Designing a minibinder against a DUF4268 domain-containing protein

Target, a DUF4268 domain-containing protein from Flavobacteriales: MFSKDEKKQFNSDFWNSFGLYMKKYNNRYGRLRWVNYRSNVKDIFFRLSMTPKEAIFSIEIQHNDDDIRELFYEQFLQLKTVLESSIGNDVVWEQVSFNQYDSPVSKISVHISDVSIYNKDDWKKTFQFYEKRMVGLHEFWEEFKEVFKQLED

Starting binder: GLSKKEKAIAQLEMAVEDEGVQNPKLAQILLNLVKASKPGDTLKDILSKAVEAVKDDEDLKDFLVEDGEEDDEDIEDGLENYAGQFPAFTRLYQ

Folding the sequences together gives this model.
Amino acid sequence: MFSKDEKKQFNSDFWNSFGLYMKKYNNRYGRLRWVNYRSNVKDIFFRLSMTPKEAIFSIEIQHNDDDIRELFYEQFLQLKTVLESSIGNDVVWEQVSFNQYDSPVSKISVHISDVSIYNKDDWKKTFQFYEKRMVGLHEFWEEFKEVFKQLED
Amino acid sequence: GLSKKEKAIAQLEMAVEDEGVQNPKLAQILLNLVKASKPGDTLKDILSKAVEAVKDDEDLKDFLVEDGEEDDEDIEDGLENYAGQFPAFTRLYQ
């Protein structure tokens, strides 16, 4: 069992290693912030999560106004075929998602199970999972982000 | 029912103790700022204080900004994007 400090070291090492793993794209895309990737559209966030039991890529739509959040979620749904061709299969679409303390959000996500941040043998597989999603997302977003920026009006 | 501030605190406390979140040290910084915040504080007020808390920490800056991006606006943009993991936090200050 790992101490609290050891768990924090695993977390830091994991995300630093993923950042280094993605530097191979610098020639093609320039220096992108792959780990803290910005959408540049208000209330749309792209997230990577690594836990003791799963890895998650998600698009989160966080507008406080329910109607506005639904408008943006529906825009992603109109692009469902091209989005899924870009970020992969087994995408989960949640018009409403929340934890026990949150207001509702909309979420579009892909996961892999049975990987742990505390098992370094799982790290390469997880980096490849994130790589596929983030590269596909970047190409999708560069093509379609202006559609979402126009909805901000 | 929990207030918006209590919800933000609860979400951030879970993040600090749950090692599944990216960069729990940043989550702790946001938690401390929420606990100290006053009615009427805006998201920009809180993020400006967060910039001051992180700008001398090279590891946190490396997470938040690209190489060569070091001004306060770059760090603030990275912090705002990071804080999007915590909708209870961002909605408290909307």
């Amino acid at each position: 069992m790992f101490s609290k400090d050891e768990k924090k070291q695993f977390n830091s090492d994991f995300w630093n290693s993923f950042g280094l793993y993605m530097k191979k794209y610098n020639n093609r895309y320039g220096r992108l912030r792959w780990v803290n990737y910005r959408s540049n559209v208000k209330d749309i966030f792209f997230r990577l999560s690594m836990t003791p039991k799963e890895a998650i890529f998600s698009i989160e739509i966080q507008h406080n106004d329910d109607d506005i959040r639904e408008l943006f979620y529906e825009q992603f749904l109109q692009l469902k075929t091209v989005l899924e061709s870009s970020i992969g299969n087994d995408v989960v679409w949640e018009q409403v998602s929340f934890n026990q303390y949150d207001s509702p959000v909309s979420k579009i996500s892909v996961h892999i199970s049975d990987v742990s941040i505390y098992n370094k043998d799982d790290w390469k597989k997880t980096f490849q999972f994130y790589e596929k999603r983030m590269v596909g997302l970047h190409e999708f977003w560069e093509e379609f982000k202006e559609v979402f920026k126009q909805l901000e009006d | 029912g929990l207030s918006k501030k209590e919800k933000a605190i609860a979400q951030l406390e879970m993040a600090v103790e749950d090692e599944g979140v990216q960069n729990p040290k940043l989550a702790q910084i946001l938690l401390n700022l929420v606990k100290a915040s006053k009615p009427g504080d805006t998201l920009k007020d809180i993020l400006s204080k967060a910039v001051e808390a992180v700008k001398d920490d090279e590891d946190l800056k490396d997470f938040l900004v690209e190489d060569g991006e070091e001004d306060d606006e770059d760090i603030e943009d990275g912090l705002e994007n990071y804080a999007g993991q915590f909708p209870a936090f961002t909605r408290l200050y909307q």

All structures and binding effects described here were computed rather than measured.

1. Here's the takeaway for Gly20Asn and Val21Ile: predicted binding improved. Binder Gly20 had only grazed target Met50 and Thr51, while Asn20 also reached lightly toward Asn11, Pro52, Ile117 and Tyr118. Ile21 kept valine's backbone hydrogen bond to target Asn11, and elsewhere binder Gln11 gained a hydrogen bond to target Ser103. The larger side chains may have settled this loop, though neither was tested alone. This design became the baseline.

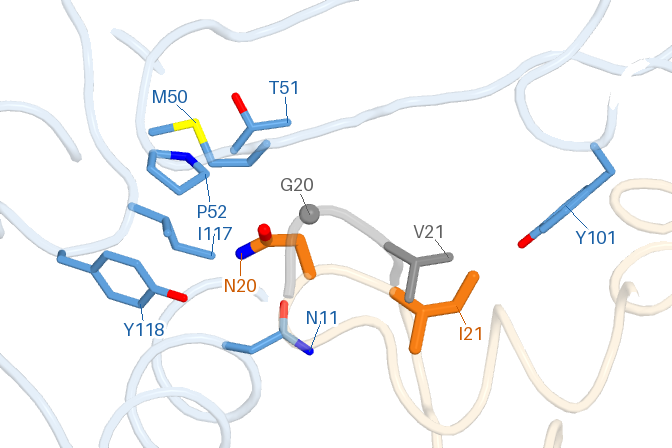
Gly20Asn and Val21Ile near target Asn11, Met50 and Thr51, with old side chains gray, new ones orange and target residues blue. These views use one predicted model apiece and draw its polar contacts as dashes; the description keeps to bonds found in a majority of the models.

2. Gln11Asn, Glu19Asp, Gln22Glu and Glu69Asp together were predicted to make the binder less potent than the baseline. In the binder's first helix, the shorter Asn11 lost the hydrogen bond to target Ser103. Among the loops, Asp69 lost the salt bridge to target Arg38, and Glu22, lacking an amide donor, no longer bonded to the backbone of target Leu48. Asp19 bridged to target Lys4 as well as Lys7, but apparently that could not compensate.

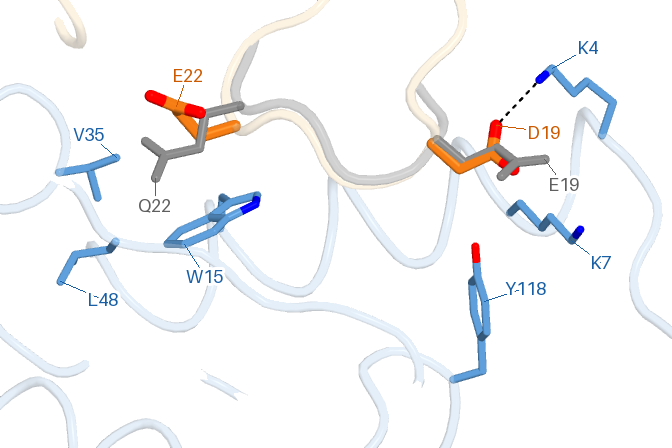
Glu19Asp and Gln22Glu with target Lys4, Lys7, Trp15, Val35 and Leu48.

3. Consider Asn20Gln, Leu64Ile and Tyr82Glu. Relative to the baseline, predicted affinity was lowered sharply, and the binder could not be placed reliably. All three original residues had touched the target only lightly, Leu64 near its Arg33 and Asn36, and Tyr82 near its Asn36 and Arg47. Those contacts don't explain the loss, although branching or charge at these helical sites might have disturbed the binder's own fold.

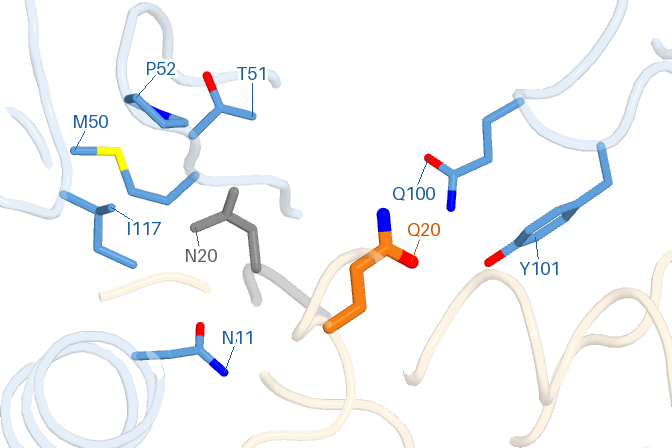
Asn20Gln laid onto the earlier design's pose, near target Asn11, Met50 and Thr51.

4. Predicted binding, given Asn20His, Ile21Val and Thr90Gln, stayed about level. His20 sat more firmly than asparagine against target Thr51, Pro52 and Ile117 and hydrogen-bonded to Tyr118. Val21 kept the backbone bond to target Asn11, and position 90 made no lasting contact either way. Losses elsewhere, including binder Glu19's salt bridge to target Lys7, may have offset the gains. The baseline was kept.

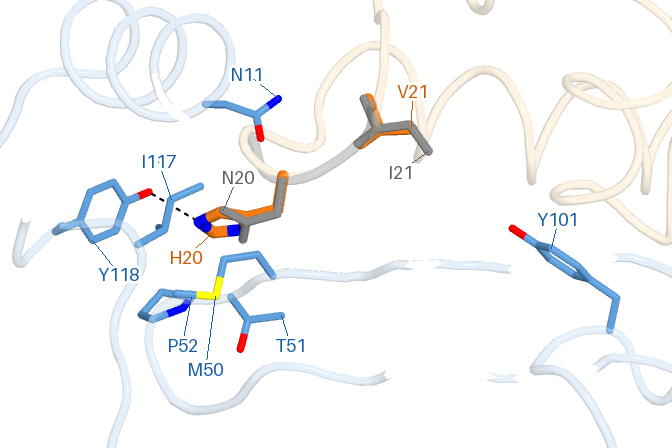
Asn20His and Ile21Val beside target Asn11, Thr51, Pro52, Ile117 and Tyr118.

5. For Asp77Glu and Asn81Met, both in the binder's fifth helix, the takeaway was that predicted binding deteriorated badly. Asn81 had hydrogen-bonded to the backbone of target Asn36 and Tyr37 and to the Asn36 side chain. Met81 lay against target Arg38 and Phe45 and kept the backbone bond to Arg47, but could not reproduce the amide's bonds. That loss probably outweighed Glu77's new salt bridge to target Arg38.

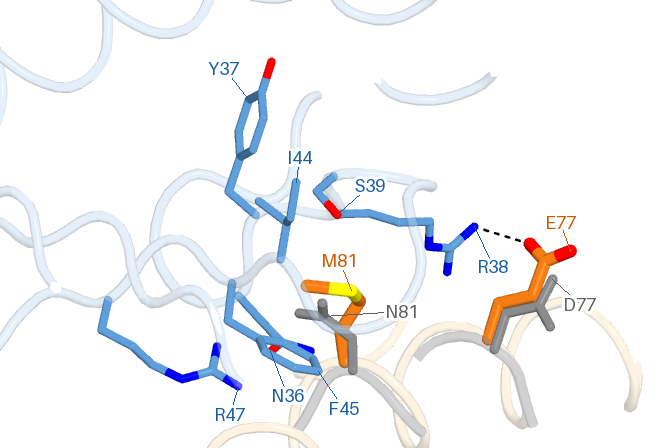
Asn81Met and Asp77Glu with target Asn36, Tyr37, Arg38, Phe45 and Arg47.

6. Glu80Arg, Phe86His, Pro87Ala and Arg91Leu left the binder about as potent as the baseline, by prediction. Leu91 gave up arginine's hydrogen bonds to target Gln62 and Asn64, but also removed a positive charge near target Arg69. His86 exchanged packing against target Tyr101 for a backbone hydrogen bond, Ala87 lost proline's contact with target Asn99 and Ser103, and position 80 still just brushed target Phe45. This end of the binder seemed tolerant, but nothing was carried forward.

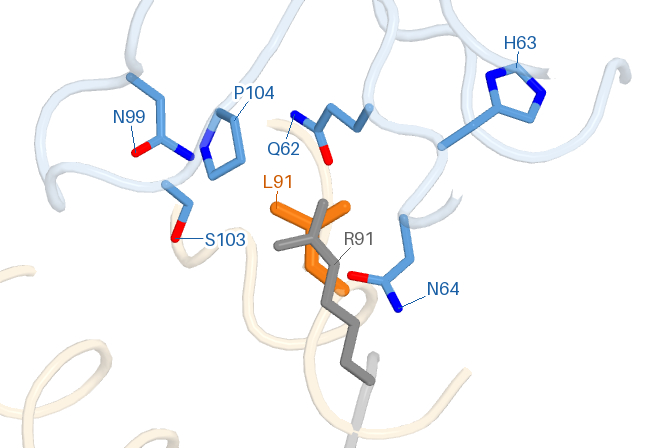
Arg91Leu near target Gln62, His63 and Asn64.

7. Consider next Phe63Tyr, Leu64Thr, Gln85Leu and Phe86His. Predicted affinity fell far below the baseline, and no dependable binding mode emerged. Binder Phe63 had rested against target Val35 and Asn36, Gln85 against Arg47, and Phe86 against Tyr101. His86 had been tolerated in design 6, so suspicion falls on the others, perhaps the two hydroxyls added to the binder's fourth helix.

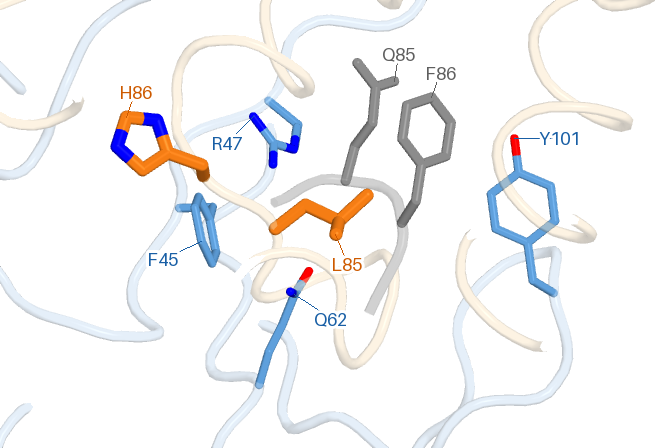
Gln85Leu and Phe86His laid onto the earlier design's pose, near target Arg47 and Tyr101.

8. Modelled binding, given Phe63Leu, Gly84Arg and Phe86Val, dropped. Leu63 kept contact with target Val35 but shifted from Asn36 toward Trp15 and Asn16. Arg84 leaned against target Phe45 and lost the backbone hydrogen bond that glycine had made to target Gln62, while the small Val86 scarcely reached target Tyr101. Crowding at binder position 84 and the loss of the aromatic rings are both plausible causes.

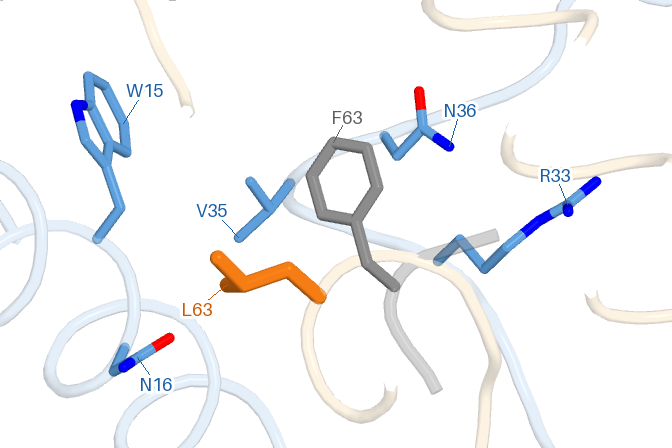
Phe63Leu with target Trp15, Asn16, Val35 and Asn36.

9. The takeaway for Leu64Phe and Asn81Tyr was that predicted binding deteriorated severely. Phe64 stayed as peripheral as leucine. Tyr81 spread across target Asn36, Tyr37, Arg38 and Phe45 and hydrogen-bonded to the backbone of Tyr37 and Phe46, but lost asparagine's bonds to Asn36 and Arg47. The binder's salt bridges to target Arg31 and Arg38 also went. Broader contact seemed a poor substitute for the small amide's fit.

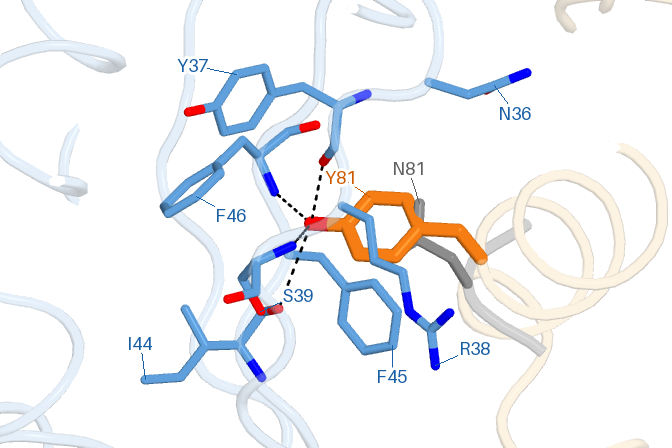
Asn81Tyr with target Asn36, Tyr37, Arg38, Phe45 and Phe46.

10. Glu17Leu, Glu19Ser and Asp67Glu were predicted to render the binder less potent than the baseline. Each cost a salt bridge: Leu17 let go of target Lys4, Ser19 touched target Lys7 without any charge to offer, and Glu67, though still acidic, only skimmed target Arg31 and Arg33. This basic surface appears to favor well-placed carboxylates.

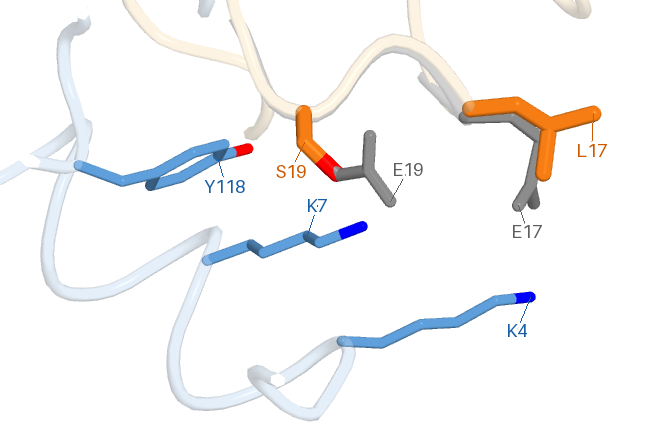
Glu19Ser and Glu17Leu near target Lys4, Lys7 and Tyr118.

11. Now consider Gln22Pro, Val65Ala and Gln85Arg. Predicted affinity was raised over the baseline. Pro22 surrendered the hydrogen bond to target Leu48 but nestled against Val35 as well as Trp15, and its ring may have stiffened the binder's loop. Ala65 gained a backbone hydrogen bond to target Arg33, and binder Asp18 newly bonded to target Gln100 and Tyr101. Arg85 still lay against target Arg47, now with like charges close, so it may have been merely tolerated. All three replacements entered the baseline.

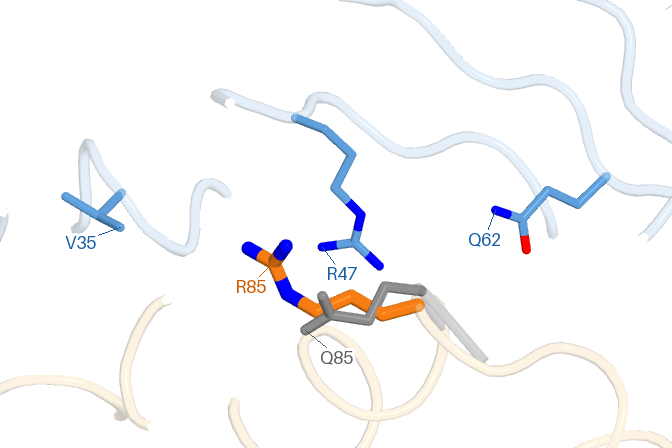
Gln85Arg with target Val35, Arg47 and Gln62.

12. Predicted binding, given Pro22Gly, Asn81Asp and Arg91Leu, dropped steeply. Gly22 lost hold of target Trp15 and Val35. Asp81 still touched target Arg38 but made none of asparagine's hydrogen bonds, probably because a carboxylate has no hydrogen to donate to backbone carbonyls. Leu91 lost the bond to target Gln62, though its tolerance in design 6 points toward the other two replacements.

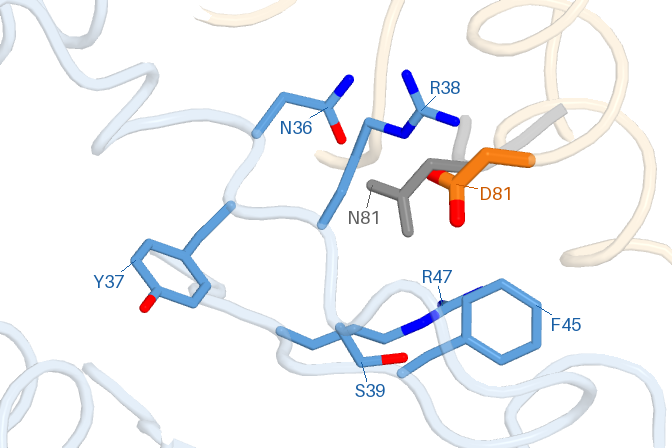
Asn81Asp with target Asn36, Tyr37, Arg38 and Arg47.

13. Here's the takeaway for Glu19Arg, Leu64Ile and Arg91Glu: predicted binding deteriorated greatly. Arg19 gained a backbone bond to target Asn11, but gave up the salt bridge to Lys7 and put a positive charge beside Lys8, a likely repulsion. Glu91 bonded to target Ser103 instead of Gln62. Ile64 changed no contact of its own, although it had also featured in design 3's large loss.

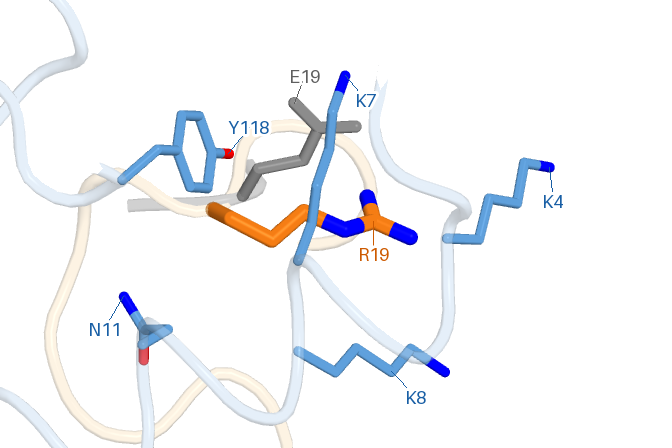
Glu19Arg beside target Lys7, Lys8 and Asn11.

14. Pro22Leu, Leu64Pro and Asn81Tyr were predicted to leave the binder less potent than the baseline. Leu22 preserved contact with target Trp15 and Val35, and Pro64 gained a backbone hydrogen bond to target Arg33. Tyr81 behaved as in design 9, covering more surface while losing the bonds to target Asn36 and Arg47. That again seems a likely cost, though the decline was milder here.

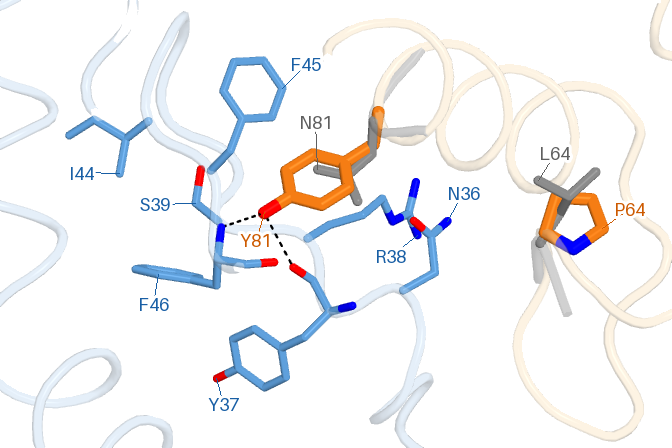
Asn81Tyr and Leu64Pro, with target Asn36, Tyr37, Arg38 and Phe45 drawn.

15. Consider Glu66Gln, Asn81Leu and Gly84Leu. Relative to the baseline, predicted affinity was lowered substantially, and the binder shifted on the target. Gln66 lost a salt bridge to target Arg38, Leu81 made none of asparagine's hydrogen bonds, and Leu84 traded the backbone bond to target Gln62 for one to Arg47 and contact with Phe45. Hydrophobic bulk probably unseated the binder's fifth helix.

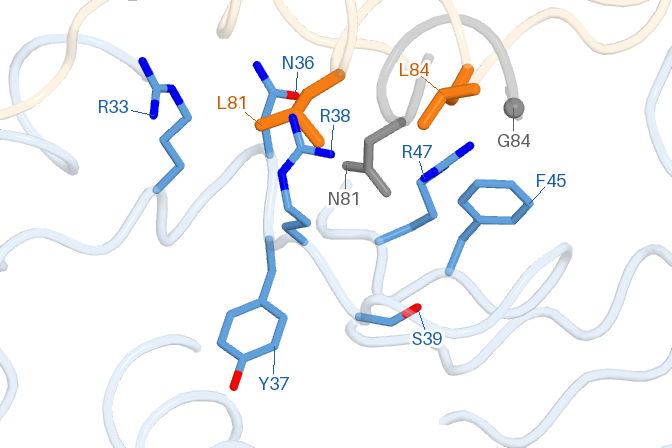
Asn81Leu and Gly84Leu with target Asn36, Arg38, Phe45 and Arg47.

16. Predicted binding, given Met14Arg, Asn20Thr, Thr42Ser and Tyr82Phe, rose. Arg14 kept methionine's contact with target Tyr101 and added a hydrogen bond to the Gln100 backbone and a salt bridge to Asp102. Where asparagine had hovered, Thr20 paired its backbone with that of target Met50, sat against Thr51 and hydrogen-bonded to Gln100. Ser42 stayed off the interface and Phe82 stayed marginal, so the first two replacements probably mattered most. All four were kept.

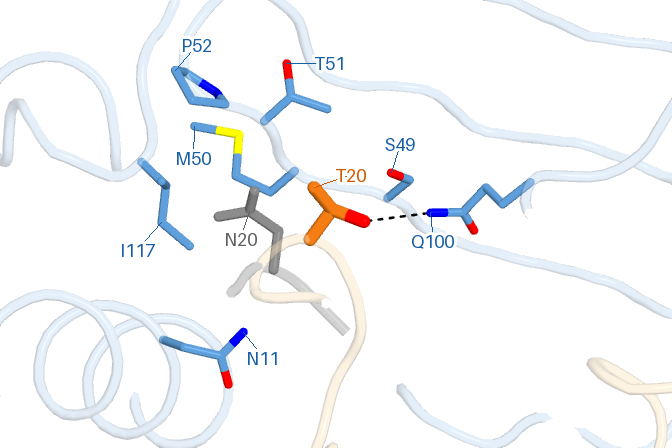
Asn20Thr with target Met50, Thr51 and Gln100.

Design 16 was the best overall, with a confidently modelled interface and far better predicted binding than the start. It combined the replacements of designs 1, 11 and 16, with Thr20 superseding Asn20.

Final binder: GLSKKEKAIAQLERAVEDETIPNPKLAQILLNLVKASKPGDSLKDILSKAVEAVKDDEDLKDFLAEDGEEDDEDIEDGLENFAGRFPAFTRLYQ

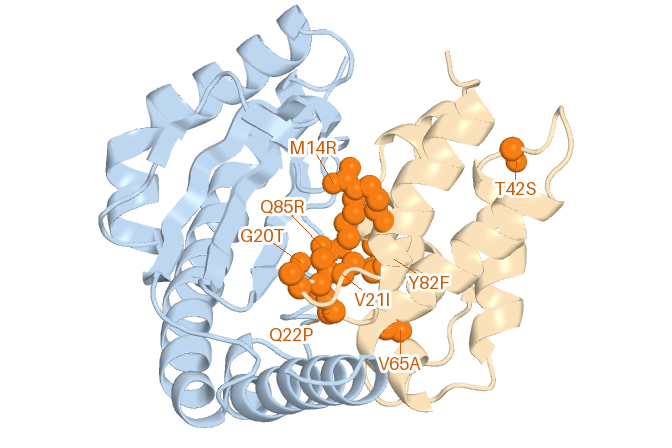
The final complex, with the target pale blue, the binder pale orange and side chains that differ from the start as orange spheres.

Most consistently, the predictions favored asparagine at binder position 81, hydrogen-bonding to target Asn36 and Tyr37, with glycine nearby at 84. Designs carrying Met, Tyr, Asp or Leu at 81 all fared worse, although each had other replacements too.

Around target Gln100 to Ser103, they favored long polar side chains at binder positions 11 and 14 (Gln and Arg), along with Asp18. In the adjoining binder loop, Thr20 suited target Met50 and Thr51, Ile21 held a backbone bond to target Asn11, and Pro22 covered target Trp15 and Val35, with binder Phe63 also against Val35. The target's lysines and arginines called for acids at binder positions 17, 19, 67 and 77.

The predictions argued against a positive charge at binder position 19, glycine at 22 and bulk at 81 or 84. Every design that replaced binder Leu64 also lost ground, for reasons its slight contacts did not reveal.